The target is Mth938-like domain-containing protein: MAVPKIDSYHFGMIVIDGRPYLRDVIIYPDRVEGKWWREEGHSVAPADVWEVLQSPPEVLVIGQGSAGRMEVPDETRQRLRQAGIEVIAEPTARACETYHRLCEKRRVVAALHLTC

The starting antibody Fv, numbered sequentially along each chain: VH: EVQLVESGGGLVQPGGSLRLSCAASGFTDSKYFMHWVRKAPGKGLEWVARIRSQTLVTRYADSVKGRFTISADTSKNTAYLQMNSLRAEDTAVYYCSRFDLTDDEDNIYWGQGTLVTVSS VL: DIQMTQSPSSLSASVGDRVTITCRASQDIYHDLAWYQEKPGKAPKLLIYSATLLQSGVPSRFSGSRSGTDFTLTISSLQPEDFATYYCQQLRDYPLTFGQGTKVEIK

Here is the predicted structure of the unmutated complex.
Amino acid sequence: MAVPKIDSYHFGMIVIDGRPYLRDVIIYPDRVEGKWWREEGHSVAPADVWEVLQSPPEVLVIGQGSAGRMEVPDETRQRLRQAGIEVIAEPTARACETYHRLCEKRRVVAALHLTC
Amino acid sequence: EVQLVESGGGLVQPGGSLRLSCAASGFTDSKYFMHWVRKAPGKGLEWVARIRSQTLVTRYADSVKGRFTISADTSKNTAYLQMNSLRAEDTAVYYCSRFDLTDDEDNIYWGQGTLVTVSS
Amino acid sequence: DIQMTQSPSSLSASVGDRVTITCRASQDIYHDLAWYQEKPGKAPKLLIYSATLLQSGVPSRFSGSRSGTDFTLTISSLQPEDFATYYCQQLRDYPLTFGQGTKVEIK
């Protein structure tokens, strides 16, 4: 089936395949999970991307929030790169654009923080 | 038809220990939080502890940290709360509450609770 | 810790009345708020998630709204089965704190 399509993103809300999400999301090639709950709200630990590490995509796009304030620590980046994953971390509006550009060409997962 | 059933409550003296169980049935989602929440007599709801199903990472309220331990046996679909060094202020109805993480809705389920009384 | 200030602590109402219950968060929690109904001897029941979204199977007379850090649960026309205690809970940051509760009683 077709990969998920981001219809729109605004602060605190993303519409994917016609459905609104008010919590942080992970977009996999075959599904959307609307409850990406990290251990720390402003940081991505390796445990927060545990399934990504177990089933590596080619690219993980990380939306760092509207102002790009969510950290992706060096430990997490290193674990992802050791798994062969290209990491692109950007403010969430930009991360959505990157997802659109890549999602039909490569195997991409997008993990998106919707607020600050 | 999903269900959460707490058990293991009872009367215990201060300084004593008790182990609560929360048996889950009918759930298909493997990704969830299990929480313990308590309601003391004449008071409101207080969040106590949480465990994440896949990673078993735990969090505790300051009021119970060091005395209570949340754990899970995912093969038995059961979460536990080991309560040590019990105090009178721990007297409450204890609920387990399950937050499913893969559903598009916030699916938050509760058991009916089990009473813990800490009294001399 | 995020404090949730819920008001009123109790209210008396008649069947058919419009009932409004409020929670104020001590800091921004965005839409990370749930409303619950609790009846004696029964498990709490989720009514509203993400501040404004009605849980499946909950009657449409229940609604939630948000203005900044102020959150409101509204029952548009109170029914006999709605006499209960209501709680808000913030789901933004640990500890996941509750409001103090609002007991809705028969006038």
């Amino acid at each position: 089936m077709a990969v998920p399509k981001i219809d729109s993103y605004h602060f605190g809300m993303i519409v994917i395949d016609g459905r609104p999400y008010l919590r942080d999301v992970i977009i996999y090639p075959d599904r959307v999970e609307g409850k990406w709950w990290r251990e720390e709200g402003h940081s991505v630990a390796p445990a927060d991307v545990w399934e990504v590490l177990q089933s590596p995509p080619e690219v993980l796009v990380i939306g760092q929030g509207s102002a790009g304030r969510m950290e992706v620590p060096d430990e997490t980046r290193q674990r992802l790169r050791q798994a062969g994953i290209e990491v692109i971390a950007e403010p969430t509006a930009r991360a959505c654009e990157t997802y659109h550009r890549l999602c039909e060409k490569r195997r991409v997962v997008a993990a998106l923080h919707l607020t600050c | 038809e999903v269900q959460l059933v707490e058990s293991g409550g009872g009367l215990v003296q201060p300084g004593g220990s008790l182990r609560l169980s929360c048996a889950a049935s009918g759930f298909t989602d493997s990704k969830y939080f299990m929480h313990w929440v308590r309601k003391a007599p004449g008071k409101g709801l207080e969040w106590v502890a949480r465990i994440r199903s896949q990673t078993l990472v735990t969090r505790y309220a300051d009021s119970v940290k060091g005395r209570f331990t949340i754990s899970a046996d995912t093969s038995k679909n059961t979460a536990y709360l080991q309560m040590n060094s019990l105090r009178a202020e721990d007297t409450a109805v204890y609920y387990c509450s399950r937050f499913d993480l893969t559903d598009d809705e916030d699916n938050i389920y509760w058991g009916q609770g089990t009473l813990v009384t800490v009294s001399s | 810790d995020i404090q949730m200030t819920q008001s009123p602590s109790s209210l008396s109402a008649s069947v058919g009345d419009r009932v409004t219950i409020t929670c104020r968060a001590s800091q921004d929690i965005y839409h990370d708020l749930a409303w619950y109904q609790e009846k004696p001897g029964k498990a709490p029941k989720l009514l509203i998630y993400s501040a404004t979204l009605l849980q499946s199977g909950v009657p449409s007379r229940f609604s939630g709204s948000r203005s900044g850090t102020d959150f409101t649960l509204t029952i548009s026309s109170l029914q006999p089965e709605d006499f209960a205690t209501y709680y808000c809970q913030q789901l933004r940051d640990y500890p996941l704190t509750f409001g103090q509760g609002t007991k809705v009683e028969i006038k």

All structures and binding outcomes here are computed predictions, with no measurements behind them.

## Variant 1

Heavy-chain F99E+D104W replaces two CDR-H3 residues: F99 rests against target W37, and D104 forms a salt bridge with target R19. This variant is thought to leave the binder less able to bind, so the starting design remains the running best.

E99 pairs with target R23 and K35, while W104 lies against R19 and Y21. These gains may not repay the lost aromatic packing and R19 bridge.

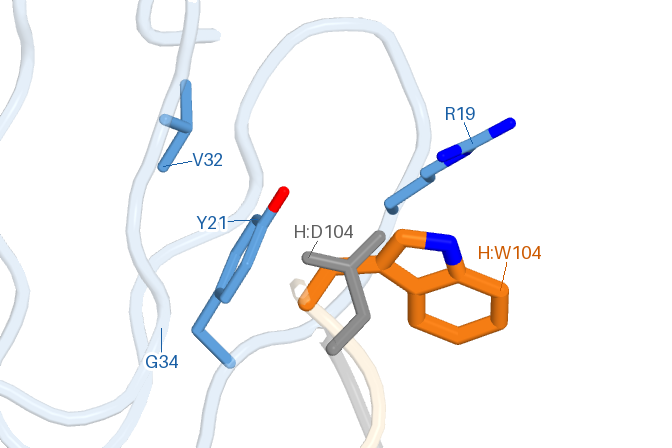
Heavy-chain D104W near target R19 and Y21, with the old side chain gray, the new one orange and target residues blue. These views use one predicted model apiece and draw its polar contacts as dashes; a bond that most other predictions lack is treated as absent in the text.

## Variant 2

This variant combines heavy-chain R52N+Q54R+N107D with light-chain L91Q. On the target, R52 binds E39 and the W37 backbone, Q54 contacts W50, N107 grazes K35, and L91 contacts W37. With these mutations, binding would probably be severely compromised.

R54 pairs with target E51 and Q91 hydrogen-bonds to R23, but N52 scarcely reaches E39 and D107 stays marginal. Losing the long, charged R52 is a plausible cause among the four.

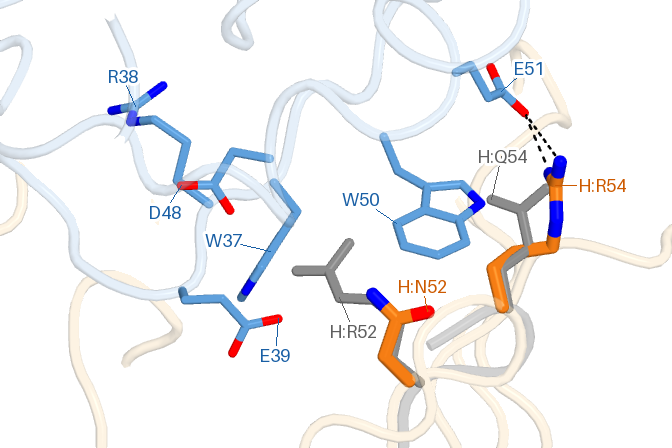
Heavy-chain R52N+Q54R near target W37, E39, W50 and E51.

## Variant 3

Heavy-chain F99E alone removes the ring lying against target W37. The binder is predicted to hold on far more loosely than the running best.

No reliable pose emerges. In the starting design, an acid apparently cannot replace this ring. The milder loss in variant 1 suggests that D104W partly compensates.

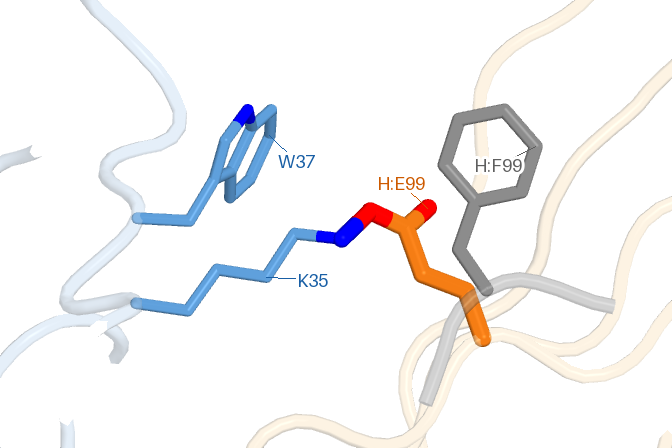
Heavy-chain F99E near target K35 and W37.

## Variant 4

Heavy-chain F33L+L101E changes F33, a CDR-H1 residue against target W37, and L101, which brushes target K35 and W37. The prediction is a much weaker hit than the running best.

The pose is too uncertain to interpret. Losing an aromatic partner for the tryptophan, or placing a charge beside it, could be responsible.

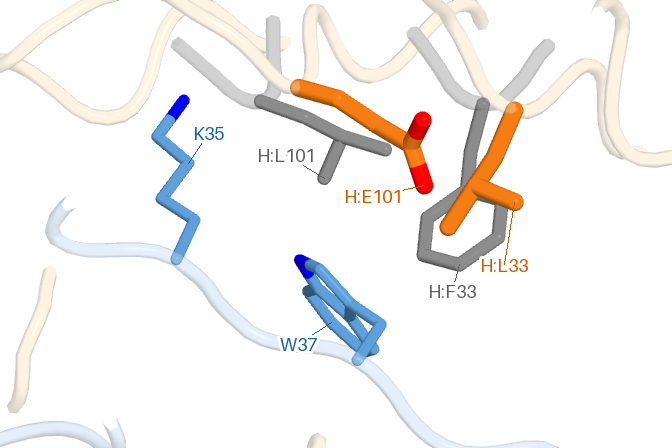
Heavy-chain F33L+L101E near target K35 and W37.

## Variant 5

Heavy-chain L101Y+D104W enlarges both the residue skimming target K35 and W37 and the one paired with target R19. The variant is thought to be far less able to bind.

Again the model finds no dependable pose. Because variant 1 accommodates W104, suspicion falls on crowding by Y101, although it is not tested alone.

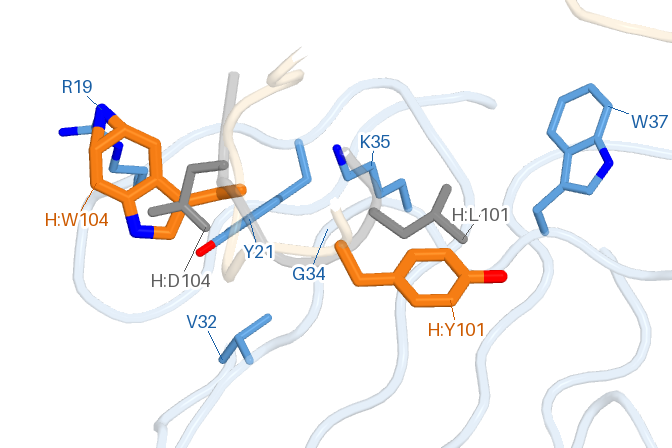
Heavy-chain L101Y+D104W near target R19, Y21, K35 and W37.

## Variant 6

Heavy-chain Q54V+V57I+D104W comes with light-chain D93E. The old heavy-chain residues contact target W50, E39 and R19, respectively; D93 has no lasting contact. Binding would probably be greatly improved, and all four mutations enter the running best.

V54 and I57 keep their predecessors' partners, and E93 stays unengaged. W104 spreads across target R19 and Y21, while heavy-chain F99 adds contact with target K35. A broad indole ring suits arginine and tyrosine surfaces, making W104 a likely contributor, though the credit belongs to the set.

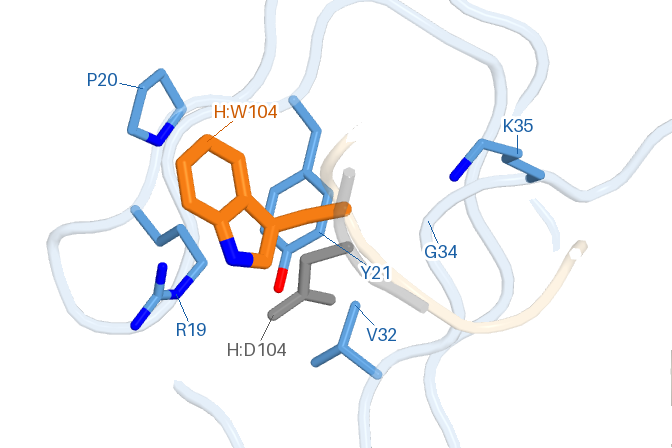
Heavy-chain D104W near target R19, P20 and Y21.

## Variant 7

Heavy-chain V54G+I57V+W104D joins light-chain L91F. The outgoing heavy-chain residues lie against target W50, E39 and the R19/Y21 pair, respectively, while L91 now only grazes R23 and W37. The modelled binder holds on far more loosely than the running best.

D104 regains the bridge to target R19, V57 still meets E39, and F91 reaches W37, but G54 almost loses W50. Shrinking three side chains, especially the tryptophan, may sacrifice too much packing.

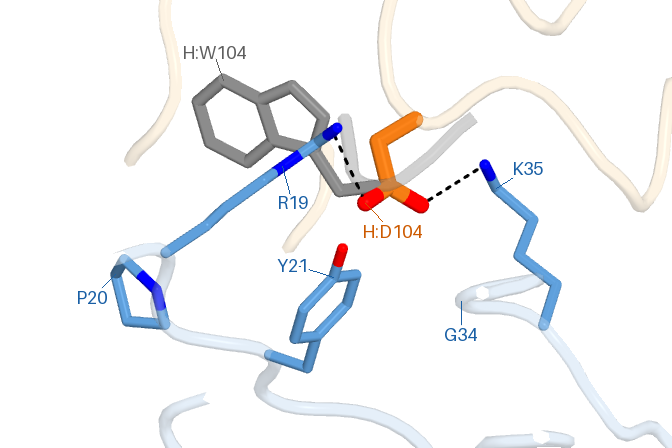
Heavy-chain W104D near target R19 and Y21.

## Variant 8

Light-chain L91Q changes a CDR-L3 leucine that makes only glancing contact with target R23 and W37. It gives a stronger predicted hit and becomes the running best.

Q91 hydrogen-bonds to target R23. Its amide offers the arginine an acceptor that leucine lacks, which probably explains the gain. The same bond appears in variant 2, where the other mutations seem to outweigh it.

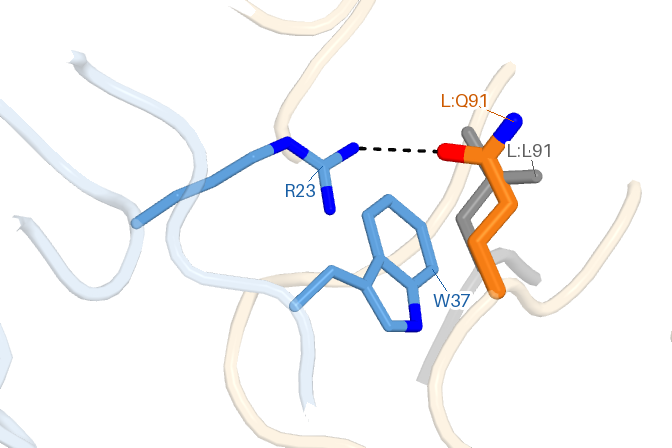
Light-chain L91Q near target R23 and W37.

## Variant 9

Heavy-chain V54G+F99E removes the valine against target W50 and the ring against target K35 and W37. This variant is thought to be better able to bind, and both mutations are carried forward.

E99 forms a salt bridge with target K35, and G54 hardly meets W50. The neighbors adjust: heavy-chain R52 pairs with target E51 and releases the W37 backbone, T55 contacts A47, and D103 makes a backbone hydrogen bond with G34. Both mutations appear in earlier losing variants, so their value probably depends on the surrounding residues and this altered fit.

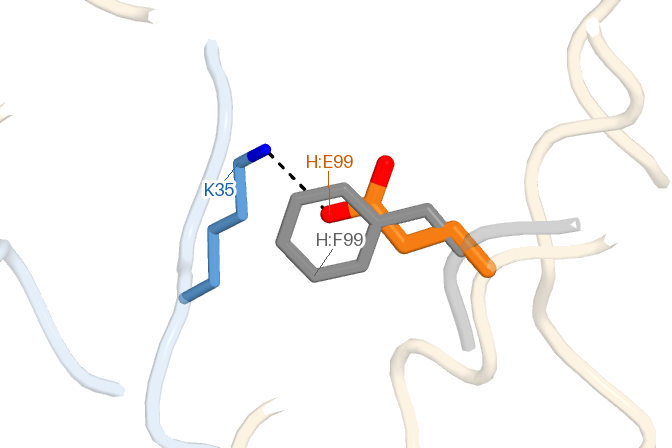
Heavy-chain F99E near target K35, with the old binder laid onto the new pose.

## Variant 10

Heavy-chain R50G+D106E alters two salt bridges, R50 to target E39 and D106 to target R23. Binding would probably be badly compromised.

E106 keeps its bridge, whereas G50 makes no stable contact. Leaving target E39 without this arginine is the likelier cause.

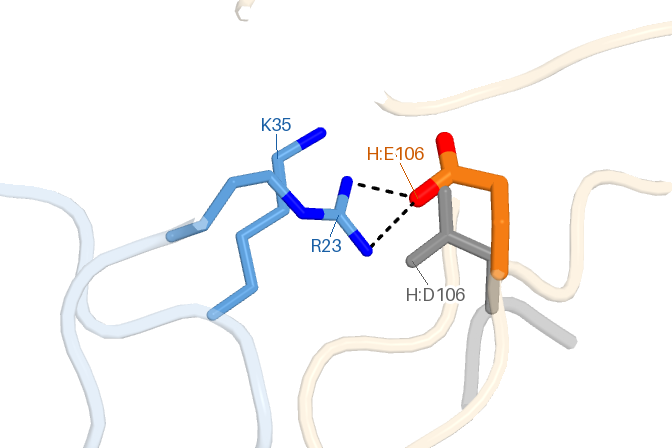
Heavy-chain D106E near target R23 and K35.

## Variant 11

Heavy-chain G54Q restores the original side chain where glycine only skims target W50. The binder is expected to hold on more loosely than the running best.

Q54 packs against target W50, and heavy-chain R52 returns from target E51 to E39 and the W37 backbone. Heavy-chain T55 loses target A47, and W104 loses a backbone hydrogen bond to V32. Glycine may therefore help here by letting the rest of the binder settle.

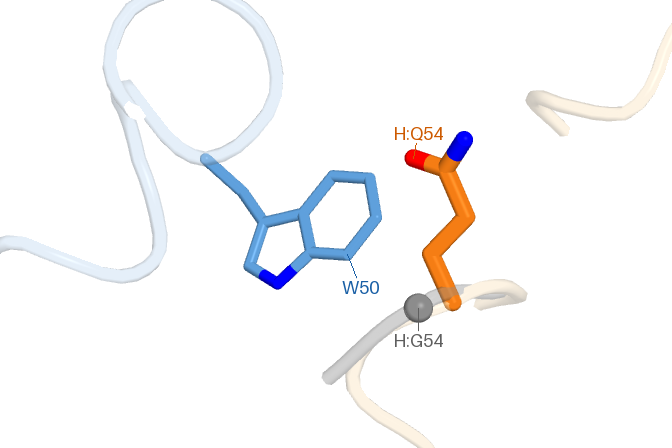
Heavy-chain G54Q near target W50.

## Variant 12

Heavy-chain R50K+R52G changes the CDR-H2 arginines paired with target E39 and E51, respectively. The result is a far weaker predicted hit than the running best.

K50 preserves its bridge, but G52 offers none, and contacts with target A47 and G34 disappear. As in variant 2, removing R52 seems costly, although lysine may also be an imperfect substitute at 50.

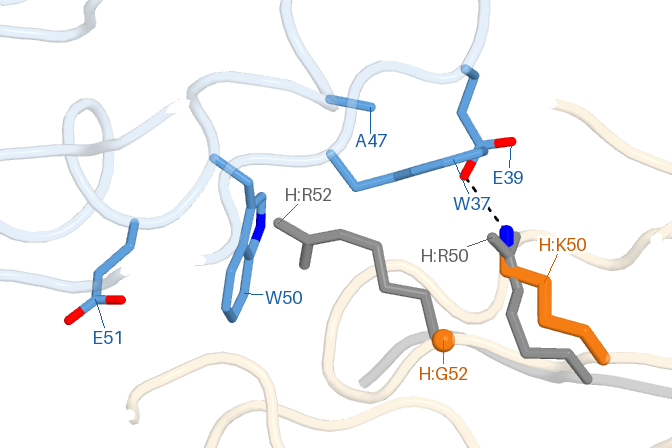
Heavy-chain R50K+R52G near target E39 and E51.

## Variant 13

Heavy-chain K31Y is paired with light-chain D32E. K31 bridges target E33 and E51, and D32 lies against target R23. The variant is thought to be much less able to bind.

E32 keeps its contact. Y31 touches both target glutamates and hydrogen-bonds to the K35 and W37 backbone, but it cannot balance their acidic neighbors' charge. That probably matters, as may the loss of CDR-H3 backbone bonds to target V32 and G34.

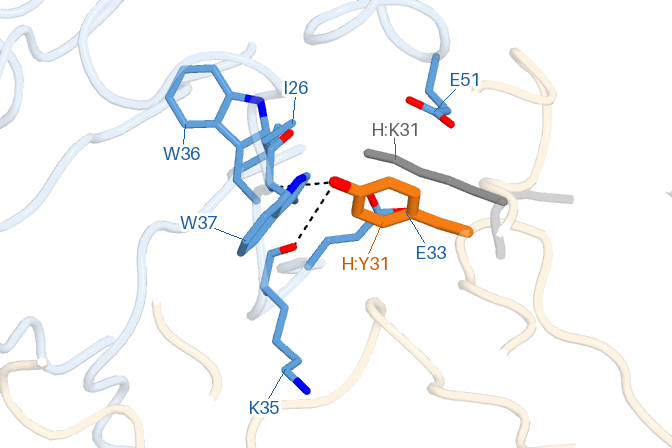
Heavy-chain K31Y near target E33, K35, W37 and E51.

## Variant 14

Light-chain Y30F removes the hydroxyl from a CDR-L1 ring lying against target F11 and T115. Binding would probably be about unchanged, and the running best keeps Y30.

F30 makes the same contacts, suggesting that the hydroxyl contributes little.

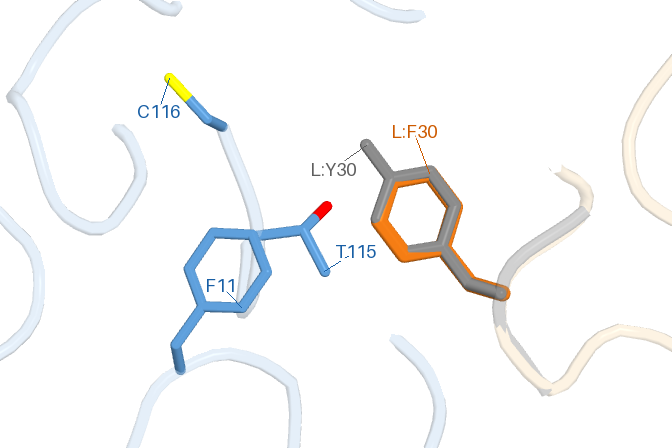
Light-chain Y30F near target F11 and T115.

## Variant 15

Heavy-chain R50W+D106A replaces the charged partners of target E39 and R23. The binder is predicted to hold on far more loosely than the running best.

No trustworthy pose is found. Neither replacement can form a salt bridge, and the tryptophan may also crowd the site.

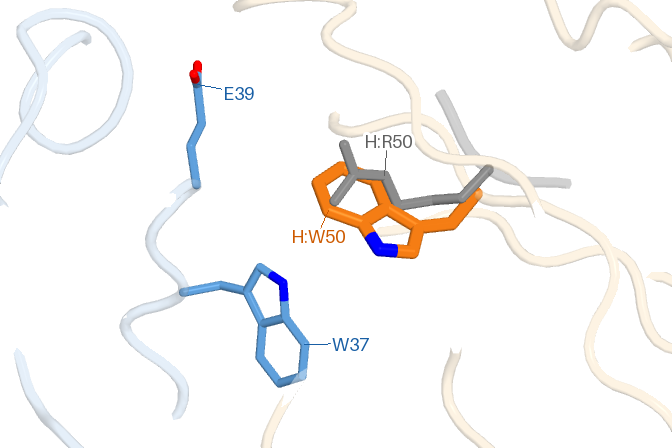
Heavy-chain R50W near target W37 and E39.

## What the predictions favor

The overall best is variant 9, with heavy-chain Q54G+V57I+F99E+D104W and light-chain L91Q+D93E. Its modelled interface is confident, and it is predicted to bind far better than the start.

Its sequence is: VH: EVQLVESGGGLVQPGGSLRLSCAASGFTDSKYFMHWVRKAPGKGLEWVARIRSGTLITRYADSVKGRFTISADTSKNTAYLQMNSLRAEDTAVYYCSREDLTDWEDNIYWGQGTLVTVSS VL: DIQMTQSPSSLSASVGDRVTITCRASQDIYHDLAWYQEKPGKAPKLLIYSATLLQSGVPSRFSGSRSGTDFTLTISSLQPEDFATYYCQQQREYPLTFGQGTKVEIK

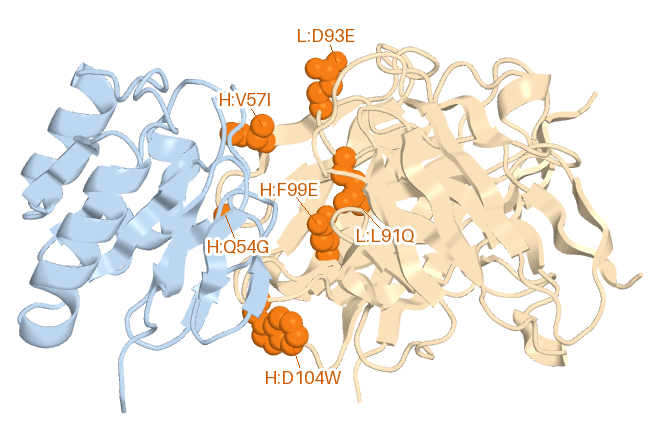
The final complex, with the target pale blue, the binder pale orange and side chains that differ from the start as orange spheres.

The predictions favor positive side chains at heavy-chain 31, 50, 52 and 59, facing target E33, E39 and E51. Target R23 is served by heavy-chain D106 and a hydrogen-bond acceptor at light-chain 91. Aromatic rings suit heavy-chain 104 against target R19 and Y21, heavy-chain 33 and light-chain 94 against W37, and light-chain 30 against F11 and T115.

Glutamate at heavy-chain 99, facing target K35, is favored only in the later background with glycine at 54. Avoid removing the positive charges at heavy-chain 31, 50 and 52, and be wary of charge or extra bulk at heavy-chain 101, remembering that these warnings come from combined mutations.